Interviewer: A tryptophan on a loop sits amid the site on our target, an SRPBCC family protein. The target sequence: MIEVTRNVPVEPEHVFAVLADGWSFAGWVVGASHIRAVDEGWPEVGTRIHHSVGPWPAAIEDVTTVTAMRPNAAITLDARLWPVGAARVEITLRPSPGGGTHVVMAEEVVRGLGRLAPGALQALLLKPRNDESLRRLEAIAVGRVRQPHPPASG

The starting design, an 82-residue minibinder: DPLIEYIVEVEVLDKDGEILSVETRRIKVKNVVELAIKILEMVFKSVFSVPTDDKRLLVKVWVYDKNGNFLDYDYTYVRLNN

Designer: Every structure and binding outcome here is computed, not measured, and may be mistaken. Each step alters the template, the best design so far. Substitutions are always in the binder, and the partners they touch are the target's.

Interviewer: D72P+Y75N+L80F changes strand 4, where Asp72 meets target Gly112 and Leu113, Tyr75's backbone bonds to Arg80 and Trp82, and Leu80 touches Ala58. The predicted consequence?

Designer: Decline, a large one. No reliable complex emerges, perhaps because proline distorts the strand.

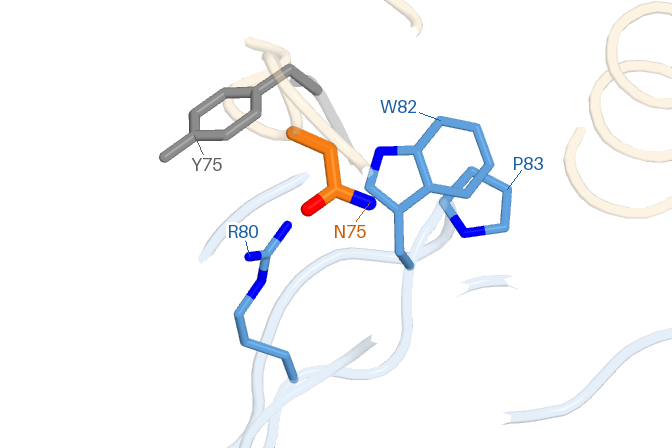
Y75N overlaid on the earlier pose, with the old side chain gray, the new orange, and target Arg80, Trp82 and Pro83 blue. In every panel, a dashed line is a polar contact in that particular model; the text goes by what most predictions agree on, which may be fewer bonds.

Interviewer: Should I prioritize D72V+D74E+N81Y? Along that strand, Asp74 forms a salt bridge with target Arg80, and Asn81 bonds to Pro57's backbone.

Designer: No particular reason; predicted binding is about unchanged. Val72 adds target Leu116 and Tyr81 adds Trp56 and Ala58, but Glu74 trades the salt bridge for a bond to Gly112, possibly offsetting them.

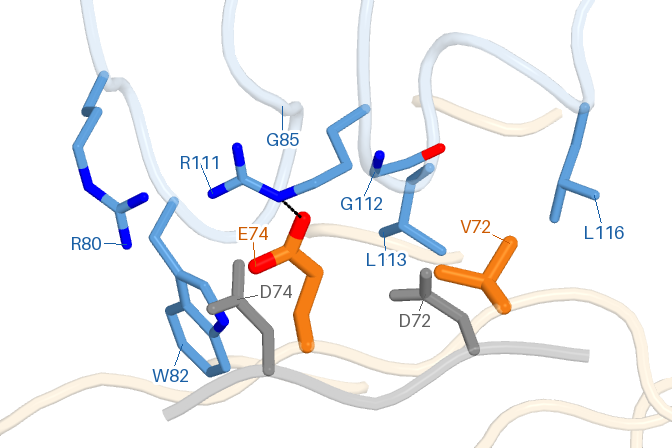
D74E and D72V with target Arg80, Trp82, Gly112 and Leu116.

Interviewer: In helix 1, Val33 grazes target Leu121 and Leu125, while Leu35 touches Leu113, as does strand 3's Val63. How does V33I+L35F+V63R+L80E alter the interaction?

Designer: It is greatly diminished in the prediction, with no dependable pose. Charges facing nonpolar Leu113 and Ala58 may be responsible.

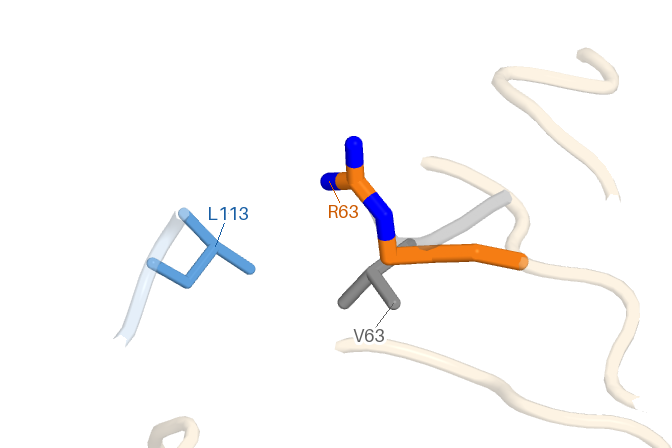
V63R with target Leu113.

Interviewer: Helix residue Leu40 touches target Trp82 and Pro83, and strand residues Arg56 and Arg79 both pair with Glu61. Does L40F+R56H+R79W improve binding?

Designer: No, it is predicted to be roughly neutral. Phe40 shifts to target Pro55 and Ile60. Both salt bridges go, but Trp79 lies against Arg36 and Glu61 and keeps the backbone bond to Ala59, so packing may compensate.

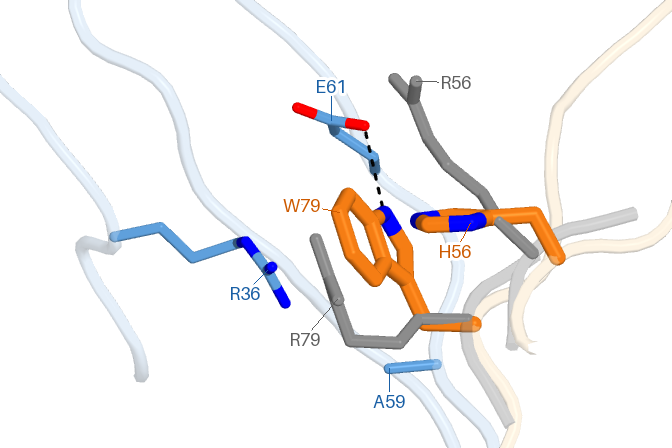
R79W and R56H with target Arg36, Ala59 and Glu61.

Interviewer: Does R79P+L80I, replacing the strand residues against target Ala59 and Ala58, push affinity up or down?

Designer: Down, as modelled, with no trustworthy pose. Proline lacks an amide hydrogen, so it probably disrupts the backbone pairing with Ala59.

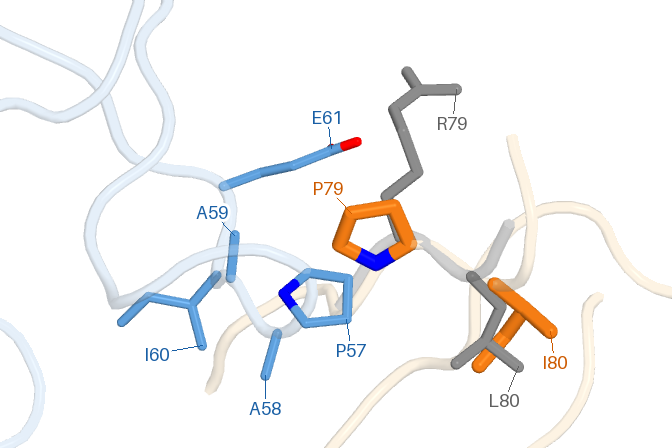
R79P and L80I with target Ala58, Ala59 and Glu61.

Interviewer: On strand 4, Thr76 touches target Ile60 and Trp82, and both it and Tyr77 bond to Glu61's backbone. Does T76H+Y77K weaken the binder?

Designer: No, expected binding is about the same. His76 loses its hydrogen bond, but its packing and Lys77's backbone pairing persist, which may suffice.

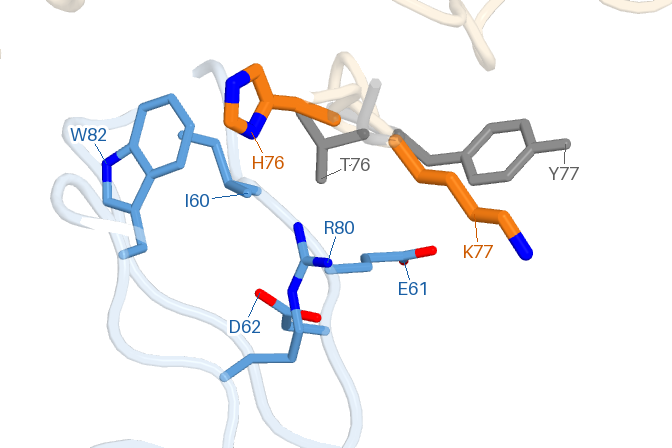
T76H and Y77K with target Ile60, Glu61 and Trp82.

Interviewer: V33F+Y75P replaces the helix valine skimming target Leu121 and Leu125, and the strand tyrosine bonded to Arg80 and Trp82. A verdict on the prediction?

Designer: Improvement, so this becomes the template. Phe33 settles among target Val84, Ala117, Leu121 and Leu125, plausibly covering a hydrophobic patch valine hardly reaches. Pro75 keeps the Arg80 bond, while binder Asp74 takes over bonding to Trp82.

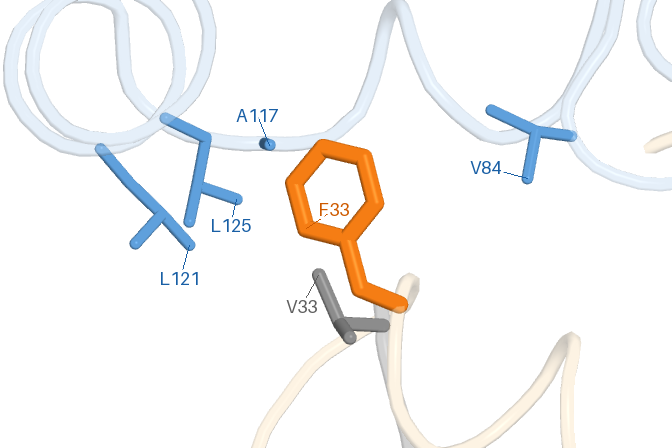
V33F with target Val84, Ala117, Leu121 and Leu125.

Interviewer: Helix residue Phe44 rests on target Pro55, Ala58 and Ile60, strand residue Leu71 has no steady partner, and Asp74 pairs with Arg80. Is F44W+L71P+D74Q worth prioritizing?

Designer: No, predicted binding falls. Trp44 adds a bond to target Pro55, but Gln74 loses the salt bridge and its packing against Trp82. Proline may also strain the strand.

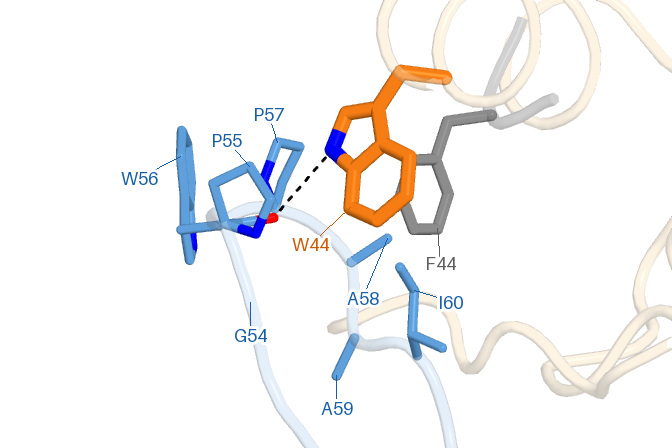
F44W with target Gly54, Pro55, Ala58 and Ile60.

Interviewer: In the binder's sheet, Arg56 and Tyr77 contact target Glu61, and Val63 contacts Leu113. What does R56K+V63F+Y77R do to the interaction?

Designer: The computed interaction is diminished, and the pose uncertain. Phenylalanine might crowd Leu113, though no contacts confirm that.

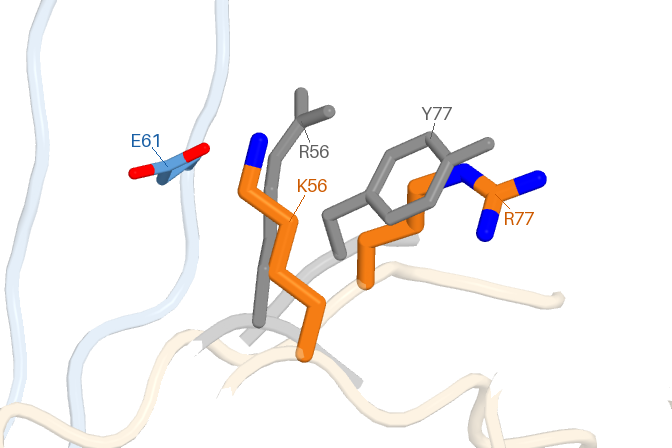
Y77R and R56K with target Glu61.

Interviewer: Helix residue Val32 touches target Leu113, Leu116 and Ala117, and strand 3's Val61 touches Trp82. Does V32L+V61I improve binding?

Designer: No, it is predicted to worsen it. Ile61 still meets Trp82, but Leu32 loses Ala117, and binder Phe33 loses Val84 and Ala117. Extra bulk may push the helix away.

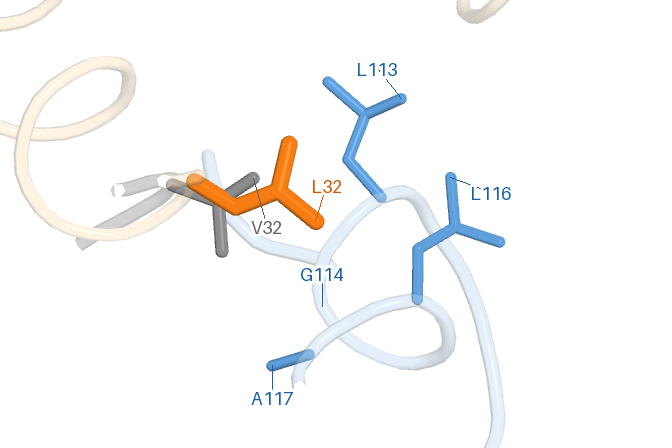
V32L with target Leu113, Leu116 and Ala117.

Interviewer: Loop residue Asn31 touches target Leu121, helix residue Val43 touches Trp82, Phe48 covers Pro57 and Ala58, and Asp74 pairs with Arg80. Up or down for N31H+V43P+F48V+D74E?

Designer: Down, by prediction. Val48 loses target Ala58 and Glu74 loses the salt bridge. His31 and Pro43 keep their partners, though proline probably destabilizes the helix.

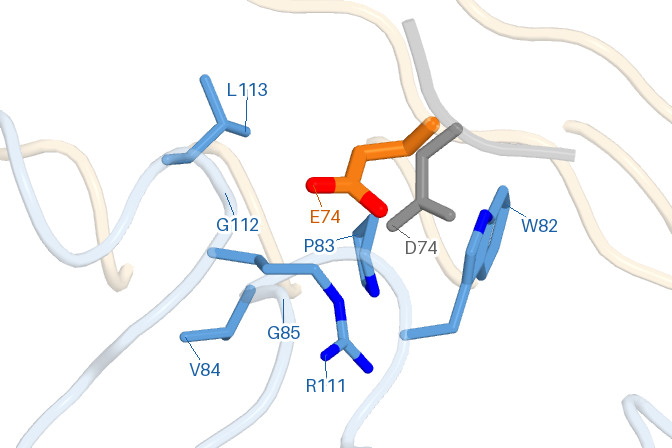
D74E with target Trp82, Pro83 and Gly112.

Interviewer: V32L+V61L+T76I+V78M alters the valine by target Leu113, two Trp82 neighbors, and a strand 4 valine just brushing Ala58 through Ile60. A weaker binder?

Designer: Yes, predicted to be far weaker, without a credible pose. Every side chain grows, which suggests overcrowding, and isoleucine cannot make threonine's hydrogen bond.

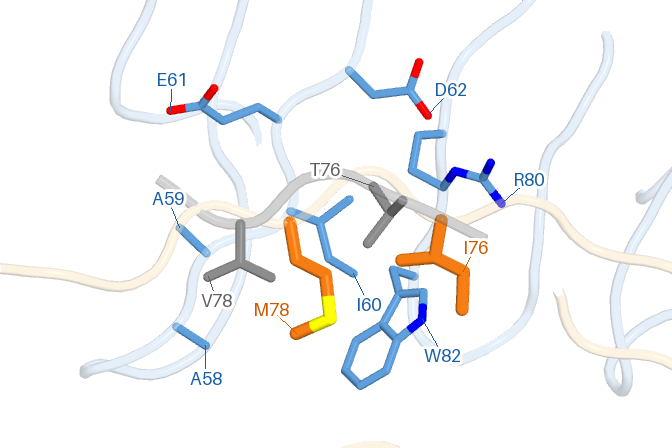
T76I and V78M with target Ile60, Glu61 and Trp82.

Interviewer: Loop residue Ile19 has no steady contact, Leu40 and Val43 touch target Trp82, and Asn81 bonds to Pro57. Your word for I19L+L40K+V43M+N81E?

Designer: Improvement, as predicted, and it becomes the template. Lys40 and Met43 both reach target Ile60 while retaining Trp82, and Glu81 adds Trp56. Long, flexible side chains may suit this surface, though no single substitution can be credited.

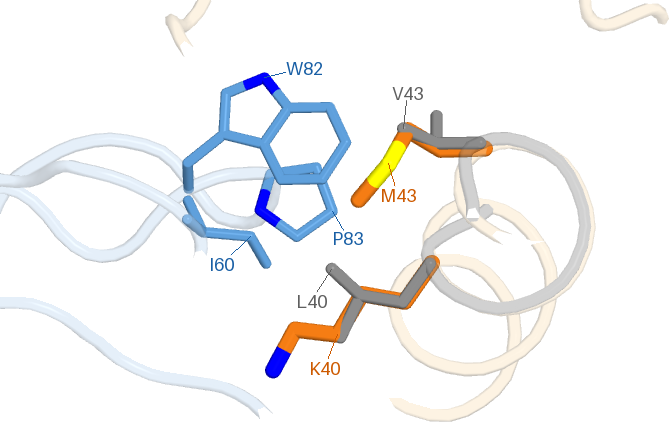
L40K and V43M with target Ile60, Trp82 and Pro83.

Interviewer: Should I prioritize V12I+D54S+V61A? Val61 touches target Trp82, while Val12 in strand 1 and Asp54 in a loop lack steady partners.

Designer: Yes, predicted binding rises, and all three carry forward. Ala61 still touches Trp82, and binder Leu35, Phe48 and Val78 gain Leu113, Pro55 and Ile60 respectively. A smaller residue may allow closer seating, although the other two substitutions could act through the fold.

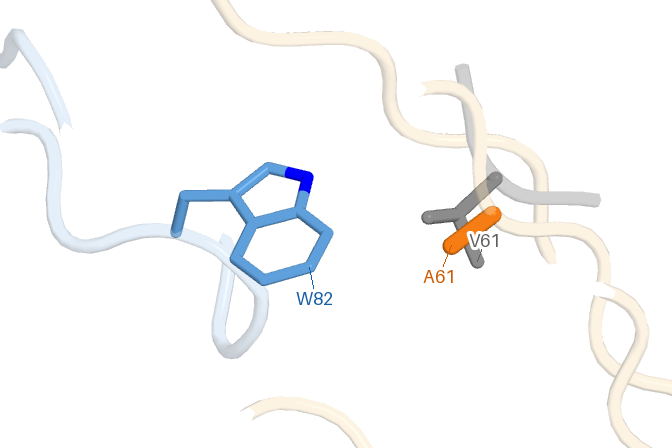
V61A with target Trp82.

Interviewer: Binder Leu35 and Asp72 touch target Leu113, and Ala61 touches Trp82. How does L35V+A61I+D72Q change the interaction?

Designer: It is sharply diminished in the prediction, leaving no clear pose. Renewed bulk beside Trp82 may contribute, as may shortening the helix's reach toward Leu113.

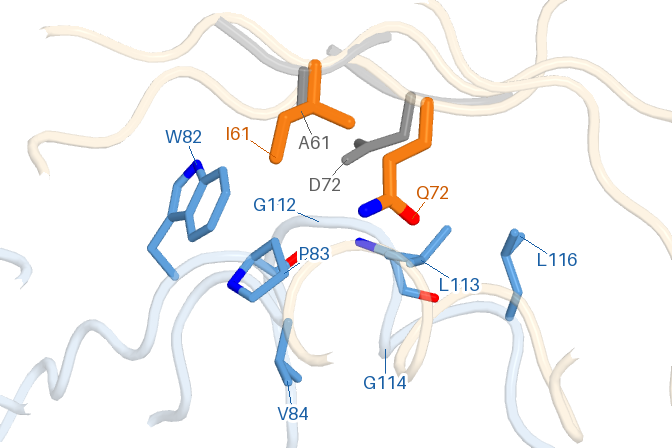
D72Q and A61I overlaid on the earlier pose, with target Trp82, Gly112 and Leu113.

Interviewer: Asn31 touches target Leu121, Phe44 spans Gly54, Pro55, Ala58 and Ile60, and Thr76 bonds to Glu61. Does N31Y+F44V+T76L improve binding?

Designer: No, modelled binding is far worse, with no reliable placement. Valine probably cannot cover the ring's footprint, and leucine lacks threonine's hydroxyl.

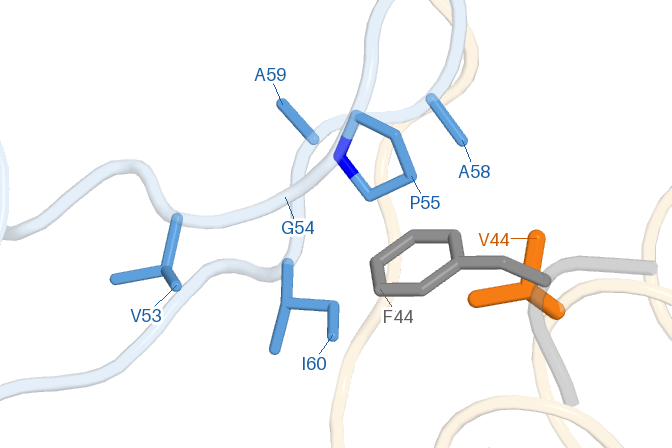
F44V with target Gly54, Pro55, Ala58 and Ile60.

Interviewer: Leu35 meets target Leu113, Thr76 sits against Ile60 and Trp82, and Arg79 engages Ala59 and Glu61. Which way does L35F+T76L+R79N move affinity?

Designer: Steeply down, by prediction, with the pose unresolved. The variant with tryptophan at binder position 79 tolerates losing that salt bridge, so I suspect crowding at 35 or 76.

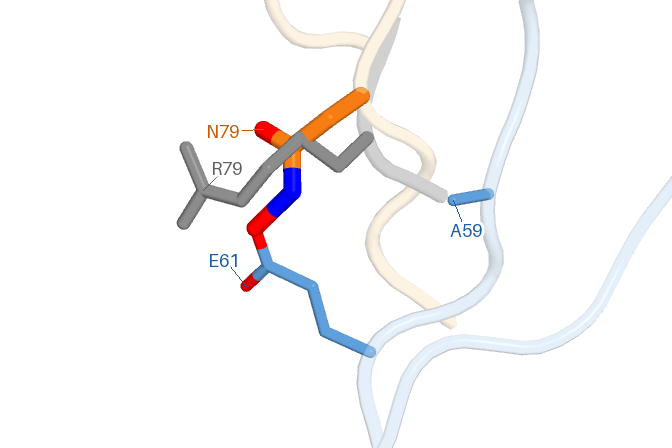
R79N with target Ala59 and Glu61.

Interviewer: Which design is best overall?

Designer: The one carrying V33F+Y75P, I19L+L40K+V43M+N81E and V12I+D54S+V61A. It is predicted to bind far better than the start, with a confidently modelled interface. Its sequence: DPLIEYIVEVEILDKDGELLSVETRRIKVKNVFELAIKIKEMMFKSVFSVPTDSKRLLVKAWVYDKNGNFLDYDPTYVRLEN

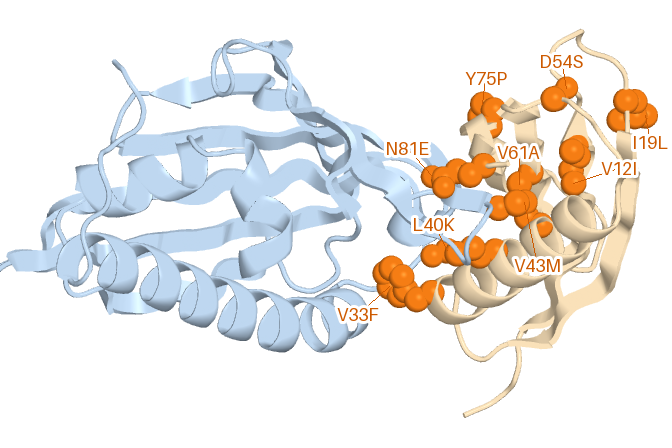
The final complex, target pale blue and binder pale orange, with side chains that differ from the start as orange spheres.

Interviewer: What does this target want from a binder?

Designer: The predictions favor a strand paired with the backbone of target Pro57, Ala59 and Glu61 through binder positions 81, 79 and 77, where side chains have some freedom. On the helix, they favor phenylalanine at 33 for the target's Leu121 patch, and at 44 and 48 for its Pro55 loop. Around target Trp82, they prefer long, flexible side chains at binder 40 and 43, a small one at 61, aspartate at 74 and threonine at 76.

Because substitutions come in groups, the cautions are inferences. The predictions disfavor bulk or charge at binder 35 and 63, facing target Leu113, larger aliphatic residues at 32, 61 and 76, and shrinking the rings at 44 and 48. Proline is accommodated at 75, but appears only in variants predicted to be weaker at 43, 71, 72 and 79.